# A minibinder for a DUF4160 protein, mutant by mutant

The target was a DUF4160 domain-containing protein from Alphaproteobacteria.

Target sequence: MPTIAEFDGIKILMYYQDHDPPHFHVEYGDCEALIRVADLALIEGDVPGRVLRRVNEWARTRQADLALNWVKCRSHVAPDRL

Starting binder sequence: SALAALMVDVIRLLIAQIQRERRQGMSGAQRRTAATDIAFLEREVARFPRSEQPEMQRLMRQLRRLQ

Modelled complex:
Amino acid sequence: MPTIAEFDGIKILMYYQDHDPPHFHVEYGDCEALIRVADLALIEGDVPGRVLRRVNEWARTRQADLALNWVKCRSHVAPDRL
Amino acid sequence: SALAALMVDVIRLLIAQIQRERRQGMSGAQRRTAATDIAFLEREVARFPRSEQPEMQRLMRQLRRLQ
């Protein structure tokens, strides 16, 4: 599973050929969450509120990049590091 | 299809991103990234059934004009 960003102890990852809707994975310590690309909503899992806010802040300027990475992963092409 | 709808959305998002970057002054790195992304999307769109391509191709033409 490719890591597409890492900051503040947070890993952002995307799986090849993952289920819809387009989403990325957040790992922080022992916590994991899935965030929908379209609206940055937490759709599964749980992370501390400060982590979710930091991830949303990071992702808000990168939604097109994240969506393109999703398409790459669907085609089994390596996503870009963001 | 669901994948076709996703492609349309991705192309629209990229158009909006490039328009924003152009208004702010695109760097050389941003232009190179845009060119690479556009080439990738052209190849992916071509793999769809021809009946699903018209809207994607319309959006791809709009995207190429931003270069």

All structures and outcomes here came from computational prediction, and none was checked by experiment.

## Mutant 1

The first mutation was valine 10 to serine, in the binder's first helix, where the valine rested against the target's Ala67 and Leu68. The mutant scored below the starting design, which remained the incumbent. It could not be placed reliably on the target, but a small hydroxyl side chain was probably a poor substitute for valine on this nonpolar surface.

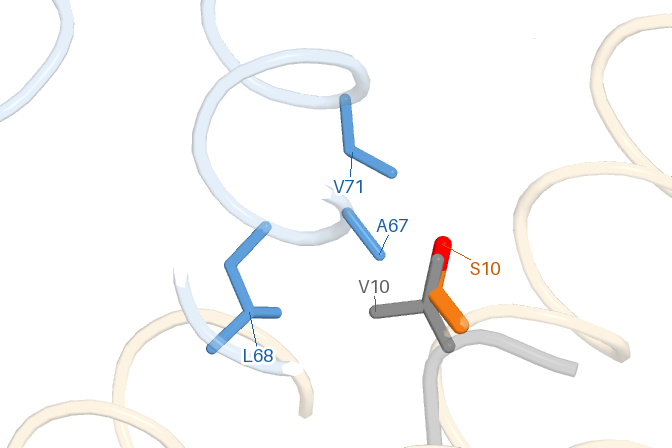
Valine 10 to serine, with the old side chain in gray, the new one in orange, and the target's Ala67, Leu68 and Val71 in blue. Here and below, any dashes link polar atoms that lie close in one sampled model; some don't hold up in repeat predictions, and the text doesn't count them.

## Mutant 2

In the binder's second helix, leucine 41 to tyrosine changed a residue that touched the target's Leu68. This mutant underperformed badly in silico. Its position on the target was uncertain, though the long, rigid phenol may have been too much for a space that suited leucine.

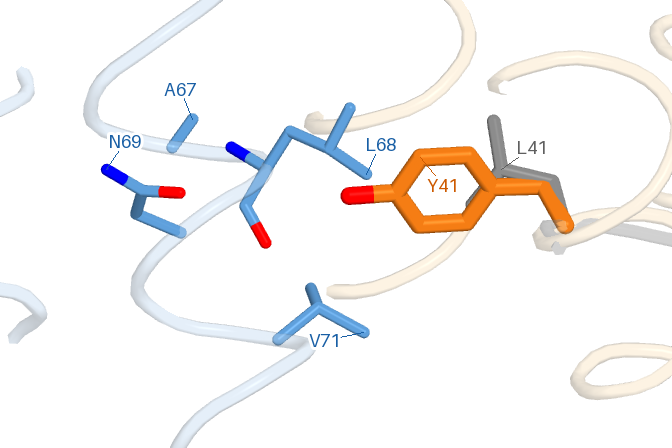
Leucine 41 to tyrosine, overlaid on the incumbent's pose, with target Ala67, Leu68, Asn69 and Val71.

## Mutant 3

Phenylalanine 40 to glutamine replaced the neighboring binder residue, whose ring lay across the target's Leu68, Val71, Lys72 and Val77. The mutant scored far below the incumbent. No dependable complex emerged, and the likely cost was the loss of a broad hydrophobic face that an amide could not supply.

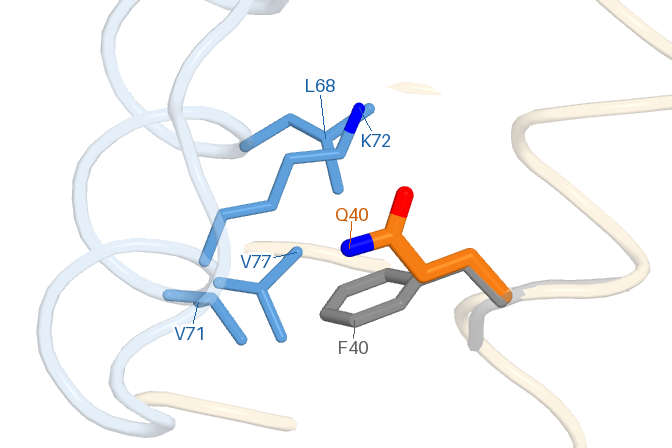
Phenylalanine 40 to glutamine, overlaid on the incumbent's pose, with target Leu68, Val71, Lys72 and Val77.

## Mutant 4

Back in the first helix, glutamine 17 to isoleucine altered a side chain that leaned on the target's Ala64. It underperformed in silico by a wide margin. The prediction gave no trustworthy contacts, but isoleucine branches at its beta carbon, and bulk so near the backbone may have fitted poorly here.

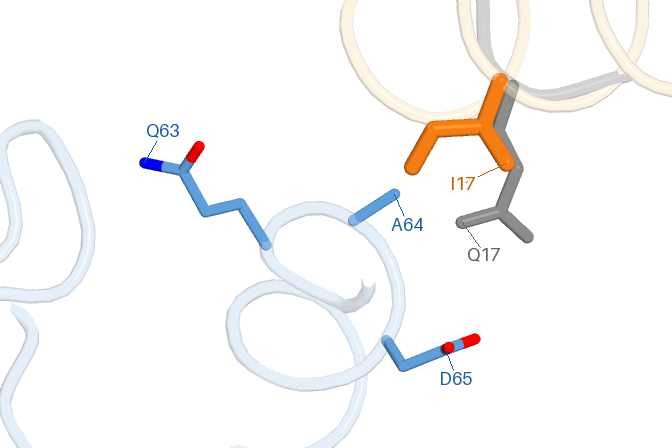
Glutamine 17 to isoleucine, overlaid on the incumbent's pose, with target Gln63, Ala64 and Asp65.

## Mutant 5

Glutamine 17 to alanine put a methyl group at the same site, opposite the target's Ala64. The mutant scored about level with the incumbent, and glutamine stayed. Ala17 only grazed Ala64, which suggested that glutamine's packing was worth little and that isoleucine had introduced a problem of its own.

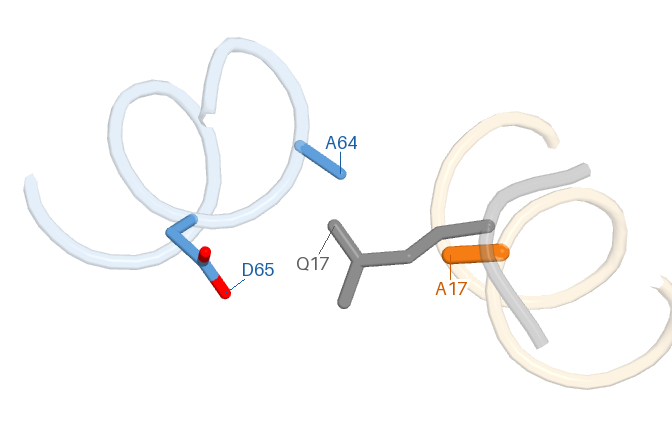
Glutamine 17 to alanine, beside target Ala64 and Asp65.

## Mutant 6

The binder's contact with target Ala64 was varied again with glutamine 17 to leucine. This one scored below the incumbent. Its placement was unreliable, so the explanation was tentative: a large hydrophobe may have been unwelcome near the target's Asp65, though less so without isoleucine's beta branch.

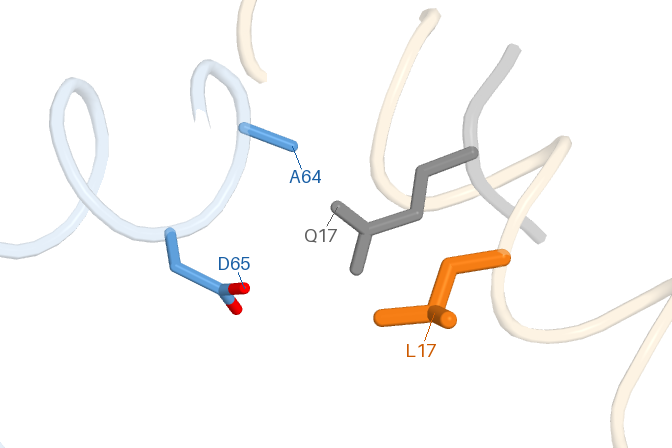
Glutamine 17 to leucine, beside target Ala64 and Asp65.

## Mutant 7

Valine 10 to glutamate exchanged the binder residue lying on the target's Ala67 and Leu68. In silico, the mutant greatly underperformed the incumbent. No convincing arrangement of the complex was found. Burying a carboxylate against nonpolar groups generally costs more than burying a hydroxyl, which could explain why glutamate fared worse than serine.

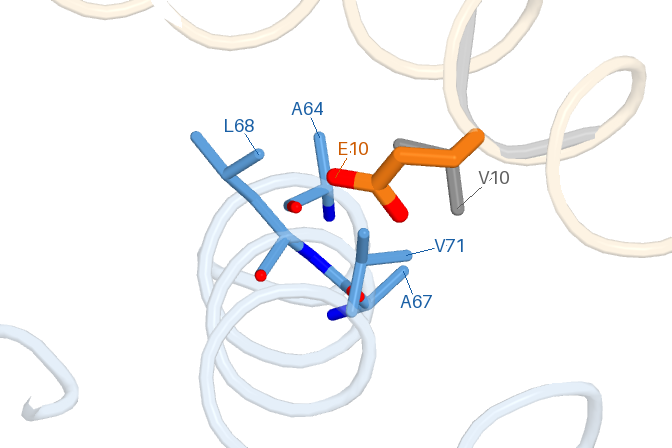
Valine 10 to glutamate, overlaid on the incumbent's pose, with target Ala64, Ala67, Leu68 and Val71.

## Mutant 8

Threonine 33 to lysine changed a second-helix residue that had no consistent contact with the target. The mutant scored far above the incumbent and took its place. Lys33 formed a salt bridge with the target's Asp65. Its length and charge probably suited this acidic region, where the binder's own Asp37 already sat close to the target's Asp80.

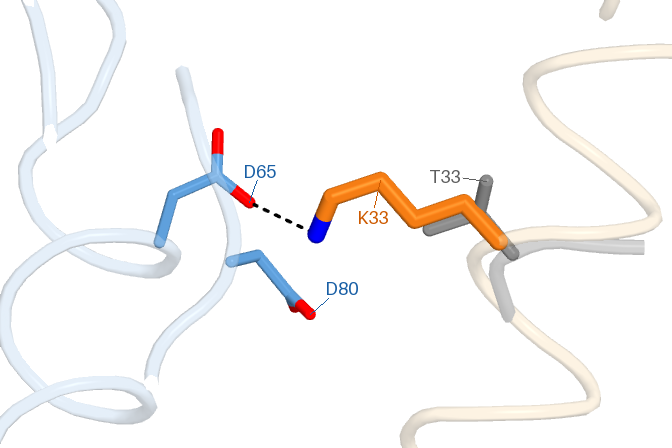
Threonine 33 to lysine, with target Asp65 and Asp80.

## Mutant 9

Next came glutamine 17 to arginine. With Lys33 in place, the binder's glutamine touched the target's Ala64 and also hydrogen-bonded to its Asp65. The mutant outperformed the incumbent in silico and was carried forward. Arg17 kept the Ala64 contact and made a salt bridge to Asp65, so the gain plausibly came from turning a neutral polar interaction into a charged one.

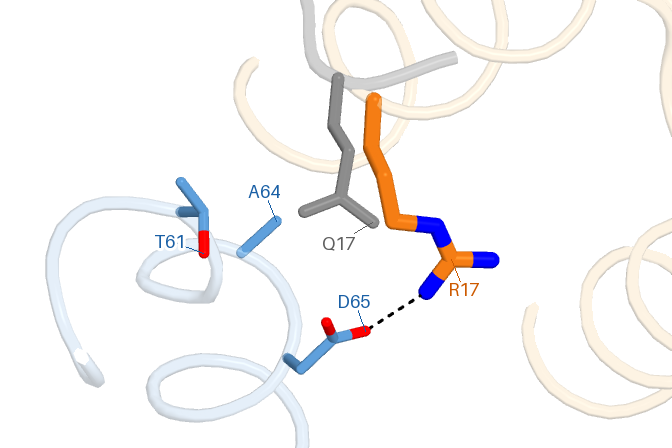
Glutamine 17 to arginine, with target Thr61, Ala64 and Asp65.

## Mutant 10

Phenylalanine 40 to serine revisited the binder ring that covered the target's Leu68, Val71, Lys72 and Val77. The result scored far below the incumbent. Ser40 hardly reached Leu68 and Lys72, and in the binder's other helix, Val10 lost its contact with target Val71 and Arg17 its packing on target Ala64. As with glutamine, the missing hydrophobic bulk was the likely cause, and the ring may have helped seat both helices.

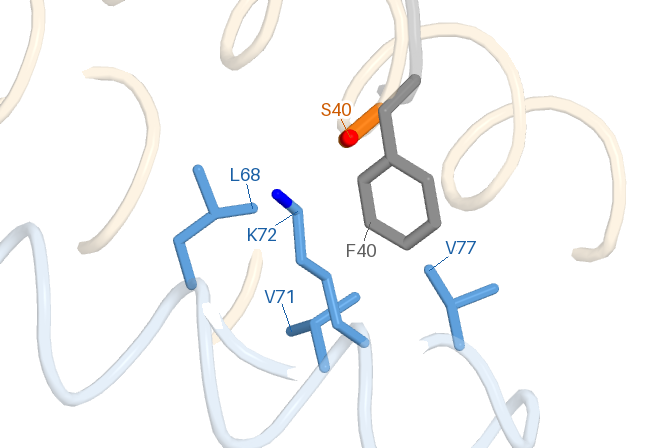
Phenylalanine 40 to serine, with target Leu68, Val71, Lys72 and Val77.

## Mutant 11

Near the binder's amino terminus, leucine 3 to glutamate replaced a residue that by now lay against the target's Arg74. This mutant scored above the incumbent and succeeded it. Glu3 made a salt bridge with Arg74, and the binder's Glu44 gained packing against the target's Val71. A carboxylate was presumably a better partner than leucine for the positively charged arginine.

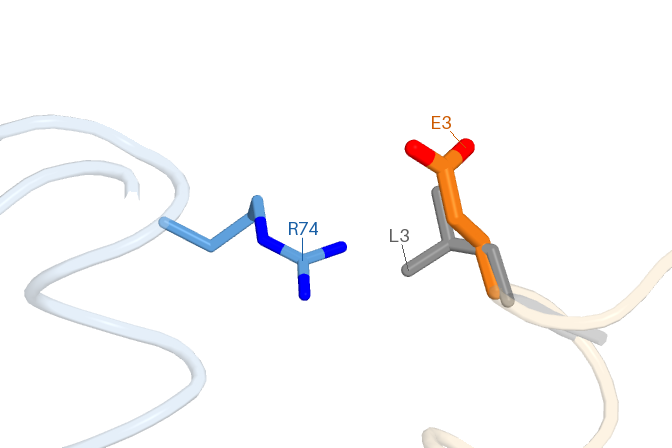
Leucine 3 to glutamate, beside target Arg74.

## Mutant 12

Arginine 17 to glutamate reversed the charge of the binder residue that touched the target's Ala64 and paired with its Asp65. The mutant underperformed in silico. Glu17 made no salt bridge and scarcely met Ala64, while binder Glu44 came away from target Val71. Offering an acid to Asp65 probably replaced attraction with some repulsion.

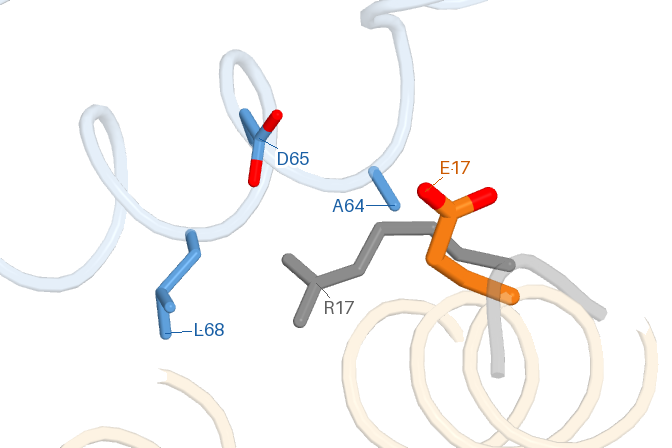
Arginine 17 to glutamate, with target Ala64, Asp65 and Leu68.

## Mutant 13

The same partner of target Ala64 and Asp65 was changed by arginine 17 to valine. Here the mutant scored far below the incumbent. Val17 merely brushed Ala64, the salt bridge was gone, and contacts shifted widely. Among other changes, the target's Val71 lost binder Val10 and Glu44 but gained Leu6, and binder Asp37 paired with target Lys72. Valine fared worse than glutamate, which again pointed to beta branching as a liability here.

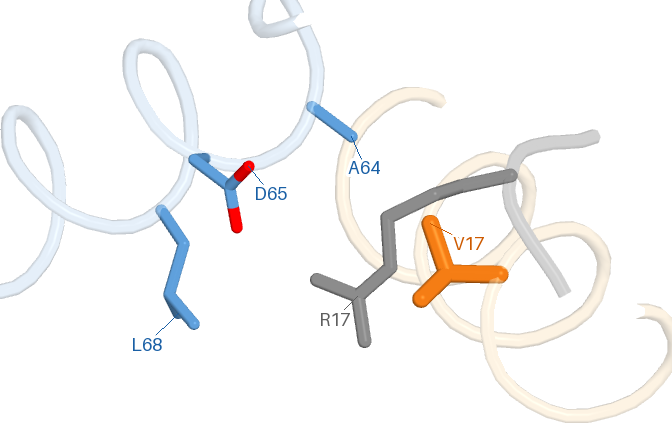
Arginine 17 to valine, with target Ala64, Asp65 and Leu68.

## Mutant 14

Aspartate 9 to tryptophan altered a first-helix position with no lasting hold on the target. The mutant outperformed the incumbent in silico, and the mutation was kept. Trp9 spread over the target's Pro22, Val37, Ala38 and Ala67, and binder Leu6 picked up target Trp70. The indole apparently extended the interface onto a nonpolar patch, made mostly of loop residues, that the short, charged aspartate had left unused.

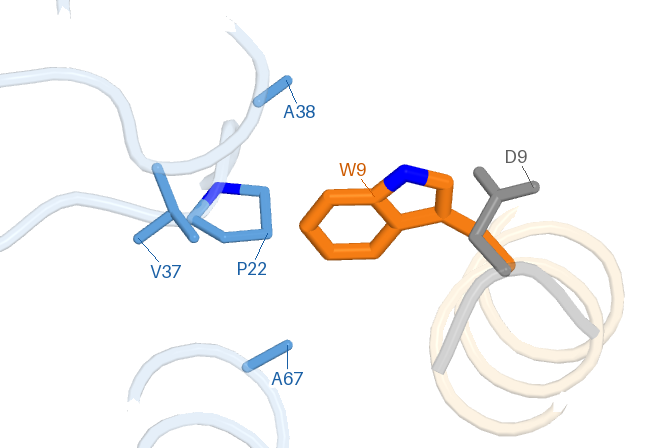
Aspartate 9 to tryptophan, with target Pro22, Val37, Ala38 and Ala67.

## Mutant 15

In the second helix, glutamate 44 to glutamine neutralized a side chain that touched the target's Val71 and hydrogen-bonded to its Ser75. The outcome was essentially a tie, so the incumbent stood. Gln44 kept the hydrogen bond without the Val71 packing, implying that this site did not require a negative charge.

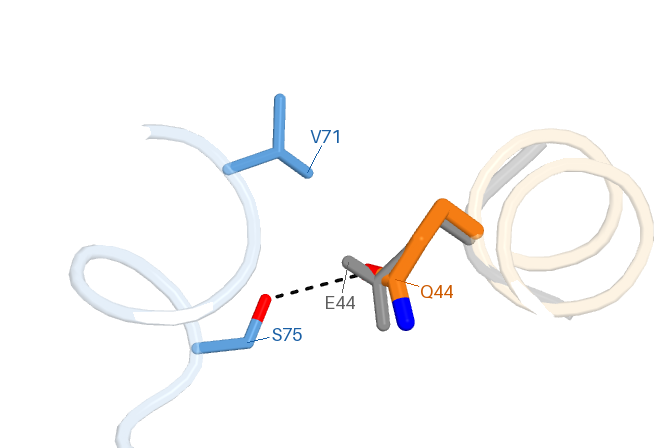
Glutamate 44 to glutamine, with target Val71 and Ser75.

## Mutant 16

Leucine 6 to tyrosine enlarged a first-helix residue that sat against the target's Pro22 and Trp70. The mutant scored on a par with the incumbent and was not retained. Tyr6 kept those partners, added target Ala67 and Val71, and hydrogen-bonded to the Ala67 backbone. Other contacts appeared too, but binder Trp9 traded target Pro22 for Gln63. The contacts did not explain the lack of gain, although the two aromatics may have competed for room.

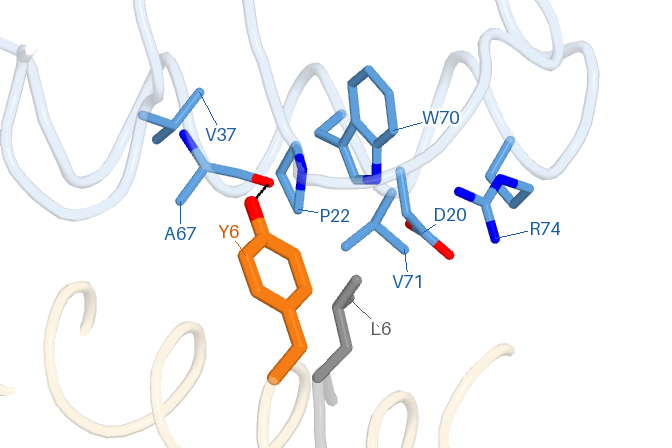
Leucine 6 to tyrosine, with target residues including Pro22, Ala67, Trp70 and Val71.

## Mutant 17

Tryptophan 9 to valine put a smaller hydrophobe where the binder's indole covered target Pro22, Val37, Ala38 and Ala67. It underperformed the incumbent in silico. Val9 made no persistent contact, and binder Leu6 lost target Trp70. Nonpolar character alone seemed insufficient without the size to reach the patch.

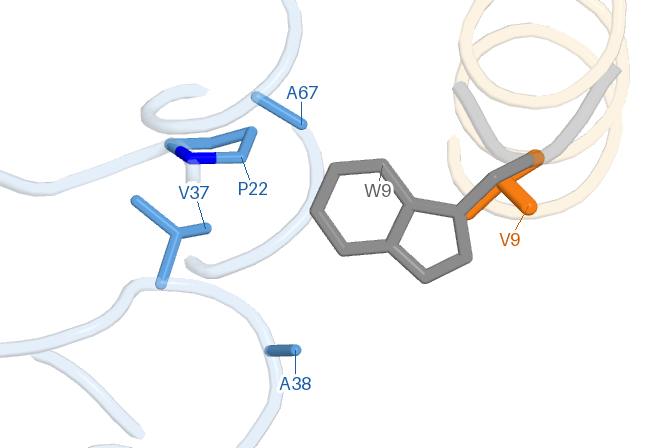
Tryptophan 9 to valine, with target Pro22, Val37, Ala38 and Ala67.

## Mutant 18

Valine 10 to glutamine changed a binder residue now nestled among the target's Ala67, Leu68 and Val71. The mutant scored below the incumbent by a large margin. Gln10 hydrogen-bonded to the Ala67 backbone and still touched Val71, but no longer Leu68. Binder Phe40 gained that leucine, while binder Leu6 lost target Trp70 and binder Lys33 lost its bridge to target Asp65. Like serine and glutamate, a polar side chain appeared unable to replace valine's snug packing.

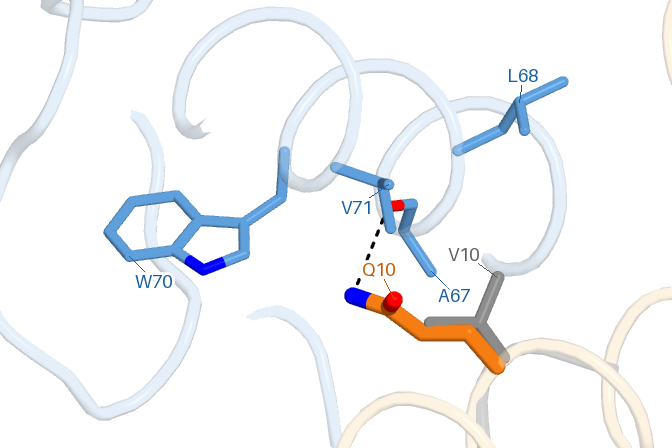
Valine 10 to glutamine, with target Ala67, Leu68, Trp70 and Val71.

## Mutant 19

Alanine 16 to arginine added a charge at a first-helix site that made no regular contact with the target. Little changed in silico, and the incumbent was kept. Arg16 found no stable partner either, suggesting that positive charge helped only where it could reach an acidic group.

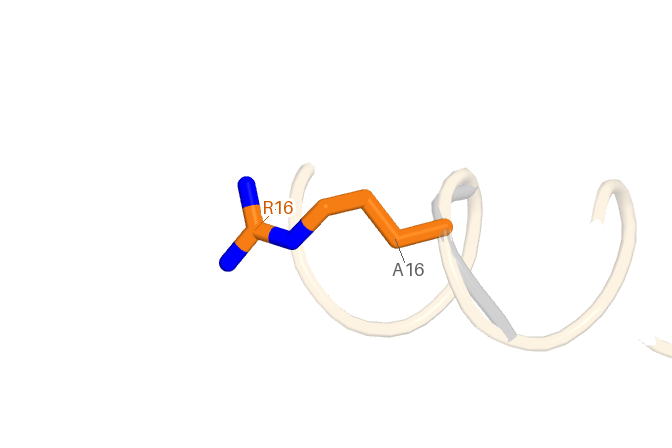
Alanine 16 to arginine, with no target residue near enough to be drawn.

## The best design and what the predictions favor

The best design was mutant 14, which scored far above the start and had a confidently predicted interface. It carried leucine 3 to glutamate, aspartate 9 to tryptophan, glutamine 17 to arginine and threonine 33 to lysine.

Final binder sequence: SAEAALMVWVIRLLIARIQRERRQGMSGAQRRKAATDIAFLEREVARFPRSEQPEMQRLMRQLRRLQ

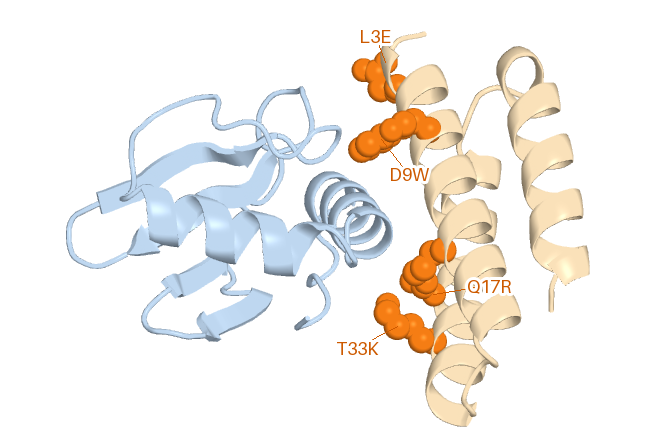
The whole final complex, with the target in pale blue, the binder in pale orange and the side chains that differ from the start as orange spheres.

The predictions favored a hydrophobic center laid against the target helix bearing Ala67, Leu68 and Val71. On the binder, that meant a compact valine at 10, an aromatic ring at 40 and leucine rather than tyrosine at 41. A large aromatic at 9 extended this surface to the target's Pro22, Val37 and Ala38, while position 6 accepted leucine or tyrosine. Binder Leu13 and Asp37 also touched the target but were never varied.

Around that center, the predictions favored complementary charges. Long, basic side chains at binder positions 17 and 33 paired with the target's Asp65, and Lys33 also reached its Asp80 in the final model. Glutamate was preferred to leucine at binder position 3, although its bridge to target Arg74 was not among the final model's contacts. At binder position 44, either glutamate or glutamine supplied the hydrogen bond to target Ser75.

For predicted binding, the choices to avoid in the binder were polar residues at 10 or 40, tyrosine at 41, a short side chain at 9, and an acid or a bulky aliphatic residue at 17, especially a beta-branched one.